Researcher: What is the target, and where does the binder sit?

Modeller: It is a DUF4288 domain-containing protein from Bacteroidota, possibly just one domain. A nanobody is modelled against several strands, their neighbouring loops and part of a helix. Nothing here has been made or tested; structures and outcomes alike are predictions.

Researcher: I number each chain sequentially, without an antibody scheme.

The target: MKKITLYEFESPNIKISMKVYFNDRNELIFDGYDIGKTVNELMGDSDYEYQYTIQFEEAKKIANLFNVNIDEKIAFLKEIKSRFNENDAYSKFGRFMRENNIEFESFTWS

The starting nanobody: DVQLVESGGGLVQPGGSLRLSCAASESISSGNYMAWYRQGPGEQRELVAVINFLGVAKYADSVKGRFTISRDNAKNMVYLLMSNLRPEDTAVYYCNRLDQEPWGQGTQVTVSS

Predicted structure:
Amino acid sequence: MKKITLYEFESPNIKISMKVYFNDRNELIFDGYDIGKTVNELMGDSDYEYQYTIQFEEAKKIANLFNVNIDEKIAFLKEIKSRFNENDAYSKFGRFMRENNIEFESFTWS
Amino acid sequence: DVQLVESGGGLVQPGGSLRLSCAASESISSGNYMAWYRQGPGEQRELVAVINFLGVAKYADSVKGRFTISRDNAKNMVYLLMSNLRPEDTAVYYCNRLDQEPWGQGTQVTVSS
Repeated sequence: MKKITLYEFESPNIKISMKVYFNDRNELIFDGYDIGKTVNELMGDSDYEYQYTIQFEEAKKIANLFNVNIDEKIAFLKEIKSRFNENDAYSKFGRFMRENNIEFESFTWS
Repeated sequence: DVQLVESGGGLVQPGGSLRLSCAASESISSGNYMAWYRQGPGEQRELVAVINFLGVAKYADSVKGRFTISRDNAKNMVYLLMSNLRPEDTAVYYCNRLDQEPWGQGTQVTVSS
């Protein structure tokens, strides 16, 4: 499934990437990933991932709030990008979902 | 735009400690990245420390083990605790929302005997 980039940042020490897409189970995924770049072969231990998983039924509520057809998945994902495209996209999207009673699962690991 | 005001710099001897503060004009939620940068004379501004919305920090190799970034979202504050300071840490220090305008004026740290 095509992934839409919401936000990217890169410096000598860190790369940040936030993307949205539908997975093979038709779930809406917000996937954020921070990659450390300054420590050689140990940098894998410093990577951090943070994720929202939204069931399709809940994603339909988001599409309705945006007045977009969820069957047009790329257009829907681009609409998310148009509203959530800065380094606070994860927190803003989470707040948006809570304020509109959208259920989701969140996950973080390092 | 969020306004950022750095403070806490000064003159300190090698091996000394300072705590820098960054006051933000708007609420800084736990979902935002915050960072400290520094710029020495004639040098490019370099990233020193970053803290993500989970409270996880990363550091430039030159400051690991000596500097600690932290945040207090209730007070809209970000801190940089600097210990075991060296002359090469002399710079203007800036806090920022990870390379985003606007930048503050910074706070000067001078480490000399």

Call the best design so far the template. Say whether D99F, in CDR3, raises binding.

Modeller: It doesn't; predicted binding falls. The binder's Asp99 only grazes target Phe9, and with phenylalanine no reliable pose emerges, so contacts can't tell us why.

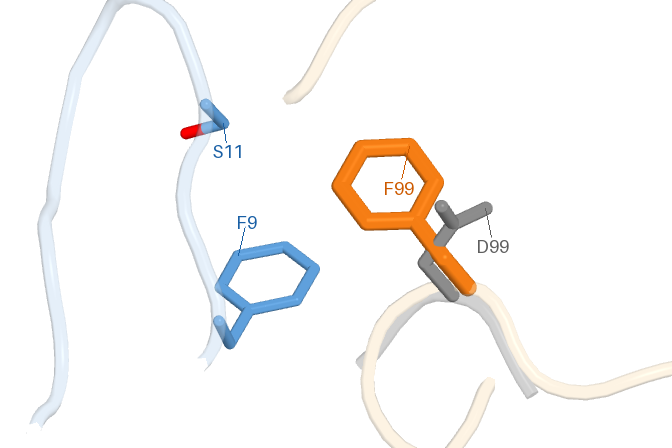
D99F overlaid on the earlier pose near target Phe9 and Ser11, with the old side chain gray, the new orange and target residues blue. Throughout, dashed lines are the polar contacts of just the one model drawn; the discussion ignores those that don't recur across predictions.

Researcher: Does L98I, next door, help or hurt?

Modeller: Neither, by prediction. The pose shifts, and the side chain trades target Phe9 for Ile14 and Met43. The binder loses hydrogen bonds to target Asp34 and Tyr50 but gains a salt bridge to target Arg95, which may compensate. The template keeps leucine.

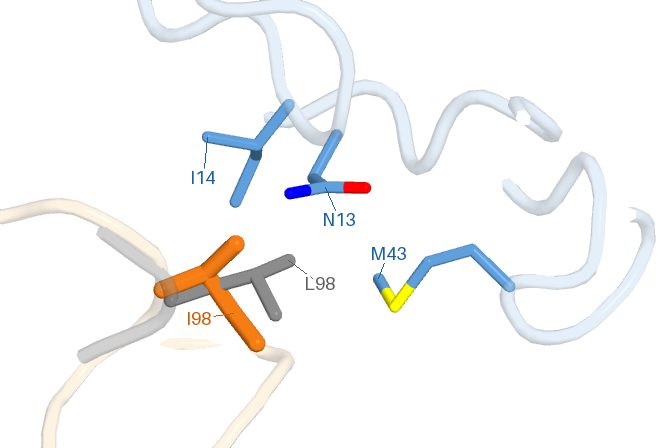
L98I near target Asn13, Ile14 and Met43, with the old binder overlaid on the new pose.

Researcher: If I introduce Y33N in CDR1, does binding go down?

Modeller: No, it is predicted to hold steady. The binder's Tyr33 rests against target Ile16 and Asp34 and hydrogen-bonds to Asp34 and Tyr50. Asparagine keeps Ile16 and bonds to target Asn87 instead, apparently an even trade. Tyrosine stays.

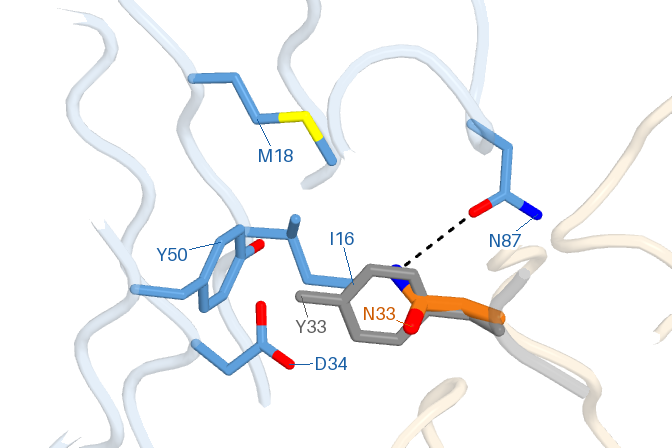
Y33N among target Ile16, Asp34, Tyr50 and Asn87.

Researcher: Were the binder to carry Q100N in CDR3, how would it fare?

Modeller: Likely better, so this becomes the template. Glutamine brushes target Tyr7 and Asn87, while the shorter asparagine makes no lasting contact. The benefit seems indirect: binder Leu47 now meets target Ile14, binder Lys58 meets target Asp34, and binder Asp61 hydrogen-bonds to target Asn13.

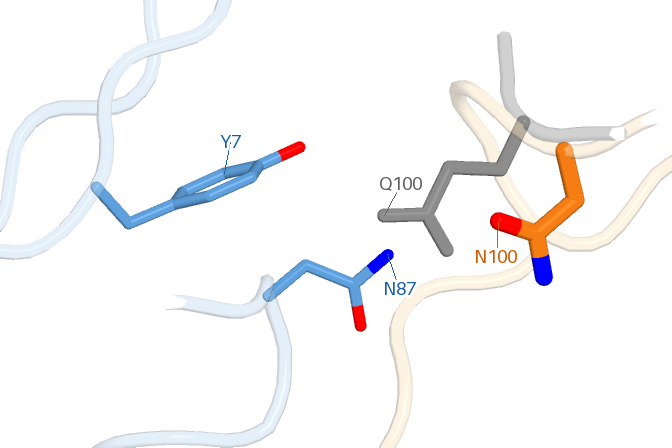
Q100N near target Tyr7 and Asn87.

Researcher: Tell me whether the Y33F mutant gains or loses affinity.

Modeller: Neither; predicted affinity is about unchanged. Phenylalanine keeps the ring's contacts with target Ile16, Met18, Asp34 and Asn87. The hydroxyl's bonds to target Asp34 and Tyr50 disappear, suggesting they add little net. The template keeps tyrosine.

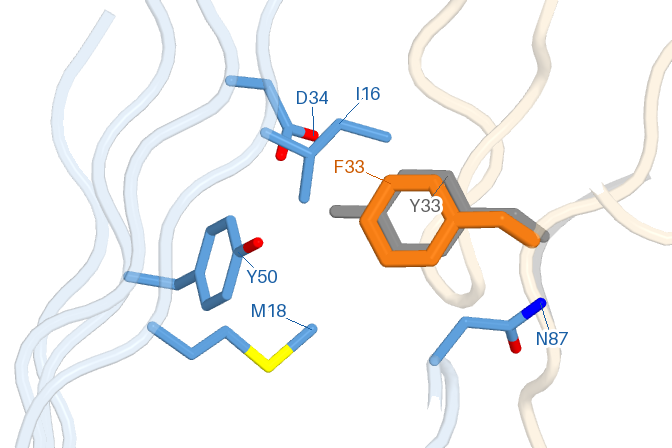
Y33F among target Ile16, Met18, Asp34, Tyr50 and Asn87.

Researcher: Where does L54F/A57P, in CDR2, land relative to the template?

Modeller: Above it in the predictions, and both edits carry forward. In the template, Leu54 touches only target Tyr48; phenylalanine also reaches Tyr50, Tyr90 and Thr108, plausibly because a broad ring suits this aromatic patch. Neither alanine nor proline at 57 holds a contact, though proline could stiffen the loop, so the credit can't be divided.

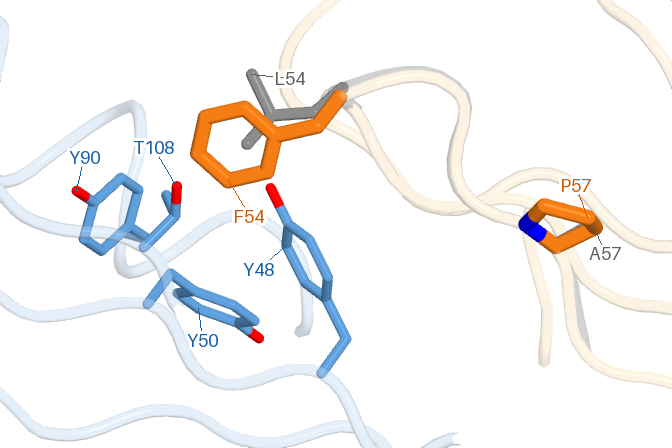
L54F/A57P with target Tyr48, Tyr50, Tyr90 and Thr108.

Researcher: Say whether F54Y raises binding.

Modeller: It doesn't; modelled binding drops. The new hydroxyl bonds to target Tyr90, but the ring leaves target Tyr50, and backbone hydrogen bonds with target Asn13 and Asn87 vanish elsewhere. Accommodating the polar group may cost more than it returns.

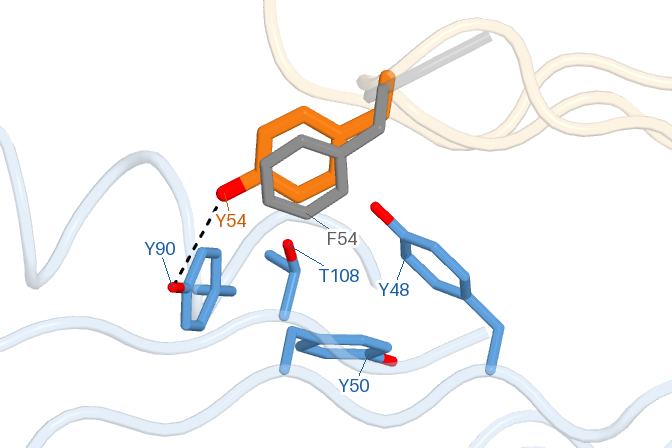
F54Y beside target Tyr48, Tyr50, Tyr90 and Thr108.

Researcher: Does F54G help or hurt?

Modeller: It is predicted to hurt badly. Glycine loses all the ring's contacts with the three target tyrosines and Thr108, and the binder takes a different pose. That suggests the ring is an anchor.

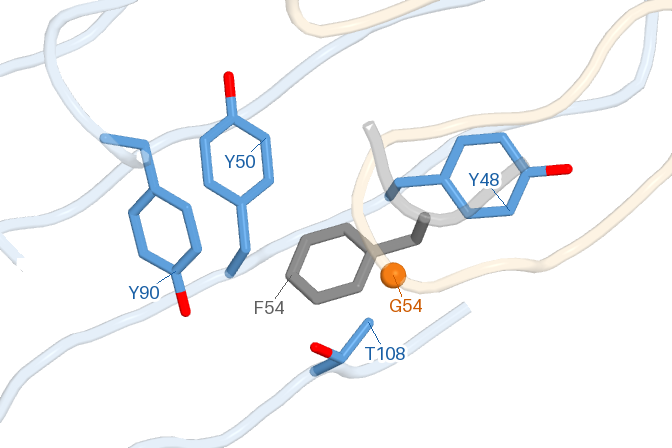
F54G with target Tyr48, Tyr50, Tyr90 and Thr108.

Researcher: If I introduce N52A/V56I in the same loop, does binding go down?

Modeller: Yes, the prediction drops sharply. Alanine cannot make Asn52's hydrogen bond to target Asp34, and isoleucine only skims target Tyr48, where valine sat snugly. Binder Phe53 also loses target Tyr50. Either edit, or both, could be responsible.

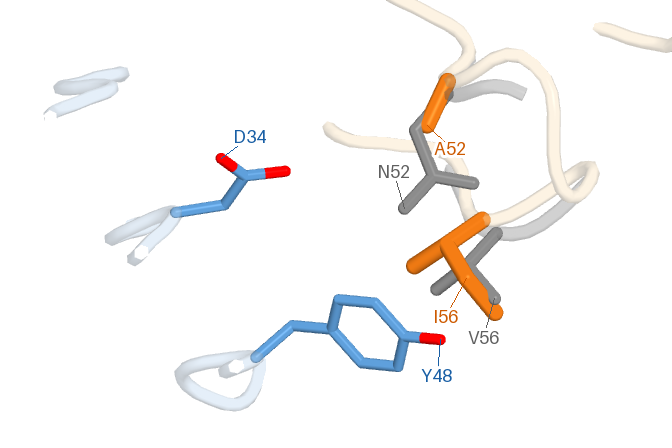
N52A/V56I near target Asp34 and Tyr48.

Researcher: How would a binder carrying N32D, in CDR1, fare?

Modeller: Likely worse than the template. Asparagine lightly touches target Asn87 and Asp88; aspartate brushes only Asn87, and binder Arg97 loses its backbone bond to that residue. Repulsion from target Asp88 is a plausible cause.

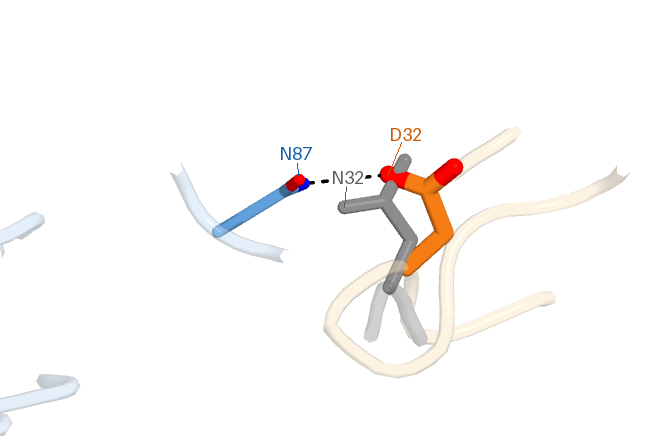
N32D near target Asn87, with the old binder overlaid on the new pose.

Researcher: Tell me whether Y33W gains or loses affinity.

Modeller: It loses predicted affinity. Tryptophan still bonds to target Asp34, but leaves Ile16, Met18 and Asn87 for Ile14 and Met43 as the pose shifts. The double ring is probably too bulky for the space tyrosine occupies.

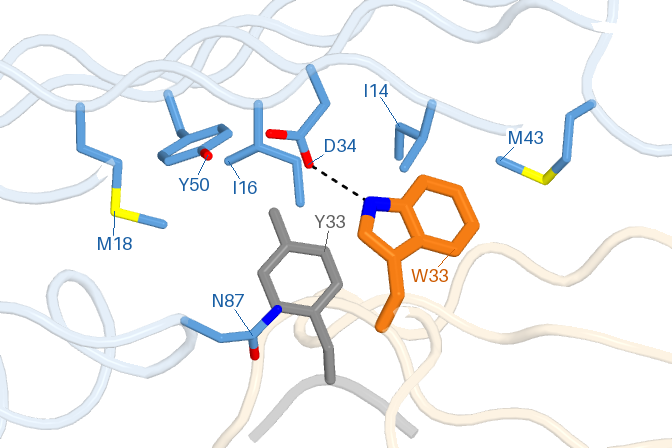
Y33W among target Ile14, Ile16, Met18, Asp34, Met43 and Asn87.

Researcher: Where does Y33R land?

Modeller: Far below the template, with no dependable pose predicted. Target Asp34 might look like a partner for arginine, but tyrosine also lies against target Ile16 and Met18, which may tolerate a long, charged side chain poorly.

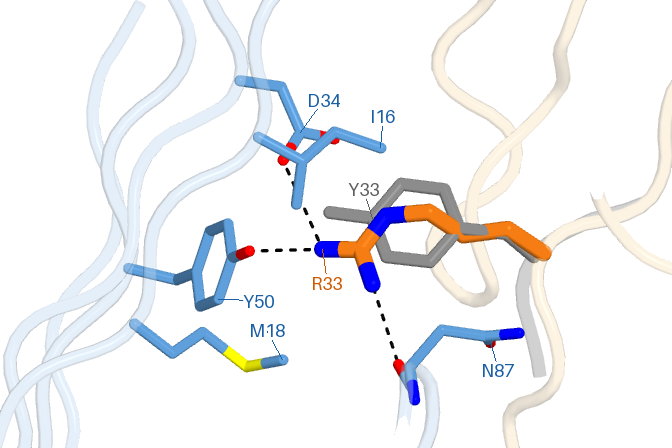
Y33R with target Ile16, Met18, Asp34 and Tyr50.

Researcher: Say whether F53S, in CDR2, raises binding.

Modeller: It doesn't; predicted binding falls steeply. Phenylalanine leans on target Tyr50 and Tyr90, while serine holds no contact, and binder Arg97's bond to target Asn87 goes too. Serine seems too small and polar to cover those rings.

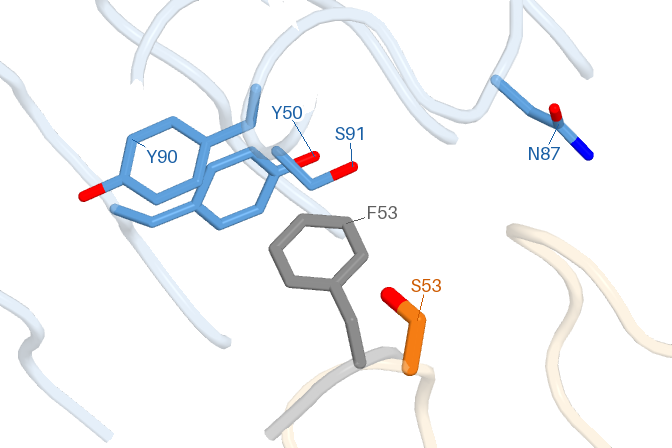
F53S near target Tyr50 and Tyr90.

Researcher: Does F53M help or hurt?

Modeller: It is predicted to help, and joins the template. Methionine keeps target Tyr50 but gives up Tyr90, and binder Asp99 loses its bond to target Tyr7, so contacts alone don't explain the gain. A flexible hydrophobic chain may fit more easily beside the binder's Phe54.

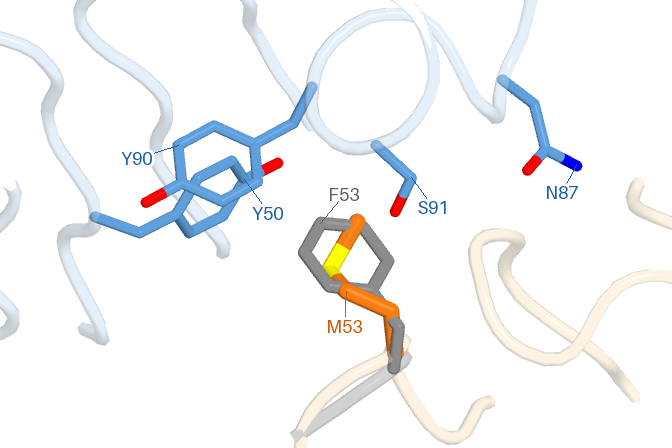
F53M beside target Tyr50 and Tyr90.

Researcher: If I introduce R97N in CDR3, does binding go down?

Modeller: Yes, by a large predicted margin. Arg97 makes a backbone hydrogen bond with target Asn87; asparagine scarcely reaches that residue, and the pose is different. Arginine may support the loop's shape, though the contacts don't establish that.

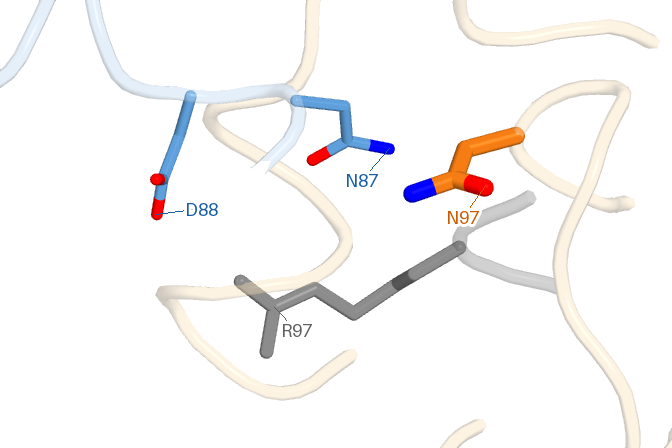
R97N near target Asn87 and Asp88.

Researcher: Were the binder to carry G31T/N32H in CDR1, how would it fare?

Modeller: Likely far worse. Gly31's backbone bond to target Ser91 is lost, and threonine merely grazes target Asn87. Histidine, unlike the peripheral Asn32, reaches target Ile16 and bonds to Asp34 and Tyr50. The pose shifts, and binder Tyr33 loses target Tyr50 and Asn87. Histidine may be displacing it, but the two edits can't be separated.

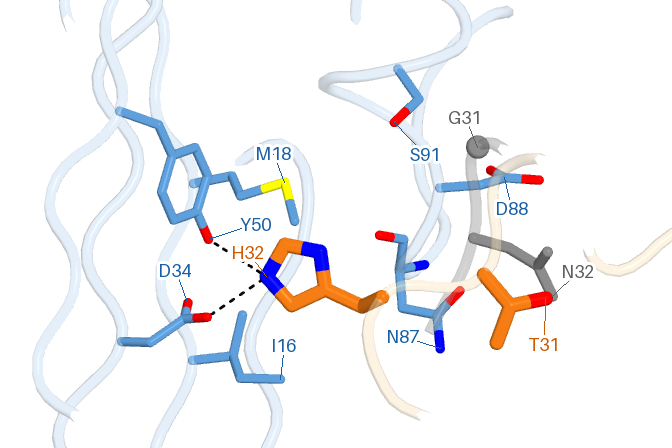
G31T/N32H with target Ile16, Asp34, Tyr50, Asn87 and Ser91.

Researcher: Tell me whether F54L/L98Y gains or loses affinity.

Modeller: It loses a great deal of predicted affinity, and no pose is trustworthy. The edits replace the CDR2 ring on the target's tyrosine patch and the CDR3 leucine against target Phe9. Earlier designs bind in the model with Leu54, which casts suspicion on the bulkier Tyr98 without isolating it.

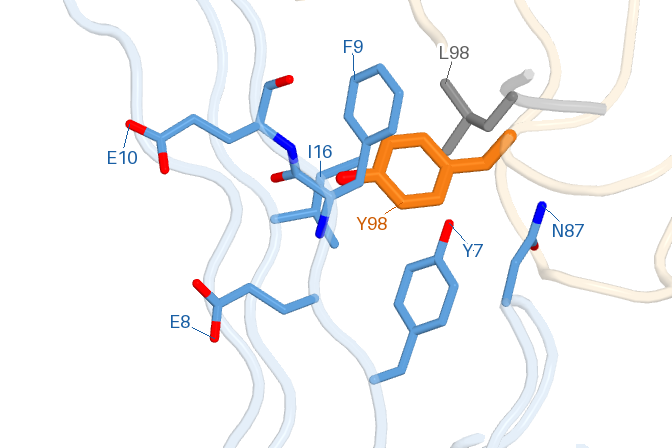
L98Y overlaid on the earlier pose near target Tyr7, Phe9, Ile16 and Asn87.

Researcher: Which design is best overall?

Modeller: The one carrying F53M/L54F/A57P/Q100N, predicted to bind far better than the start, with a confidently modelled interface.

Its sequence: DVQLVESGGGLVQPGGSLRLSCAASESISSGNYMAWYRQGPGEQRELVAVINMFGVPKYADSVKGRFTISRDNAKNMVYLLMSNLRPEDTAVYYCNRLDNEPWGQGTQVTVSS

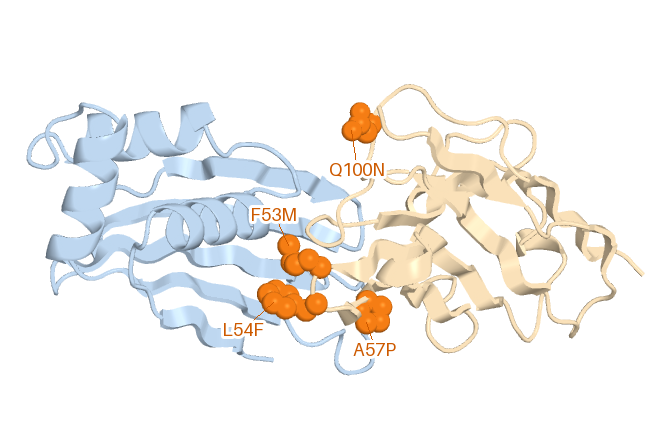
The final complex, with the target pale blue, the binder pale orange and side chains that differ from the start as orange spheres.

Researcher: What does this target want from a binder?

Modeller: The predictions favor hydrophobic cover from CDR2 over target Tyr48, Tyr50, Tyr90 and Thr108: methionine at 53, phenylalanine at 54 and valine at 56, alongside Pro57 and with Asn52 bonding to target Asp34. Binder position 33, against target Ile16, accepts tyrosine, phenylalanine or asparagine, and 98 accepts leucine or isoleucine. Binder Gly31 and Arg97 are best kept for their backbone bonds to target Ser91 and Asn87, and asparagine is preferred at 100.

The binder's Leu47, Val50 and Lys58 cover target Ile14, its Asp61 bonds to target Asn13 and Thr38, and its Lys64 pairs with target Asp45, though no edit probes these.

On the binder, the predictions argue against serine at 53, glycine or tyrosine at 54, tryptophan or arginine at 33, aspartate at 32, asparagine at 97 and phenylalanine at 99. They also discourage new contacts that come at the cost of the existing fit.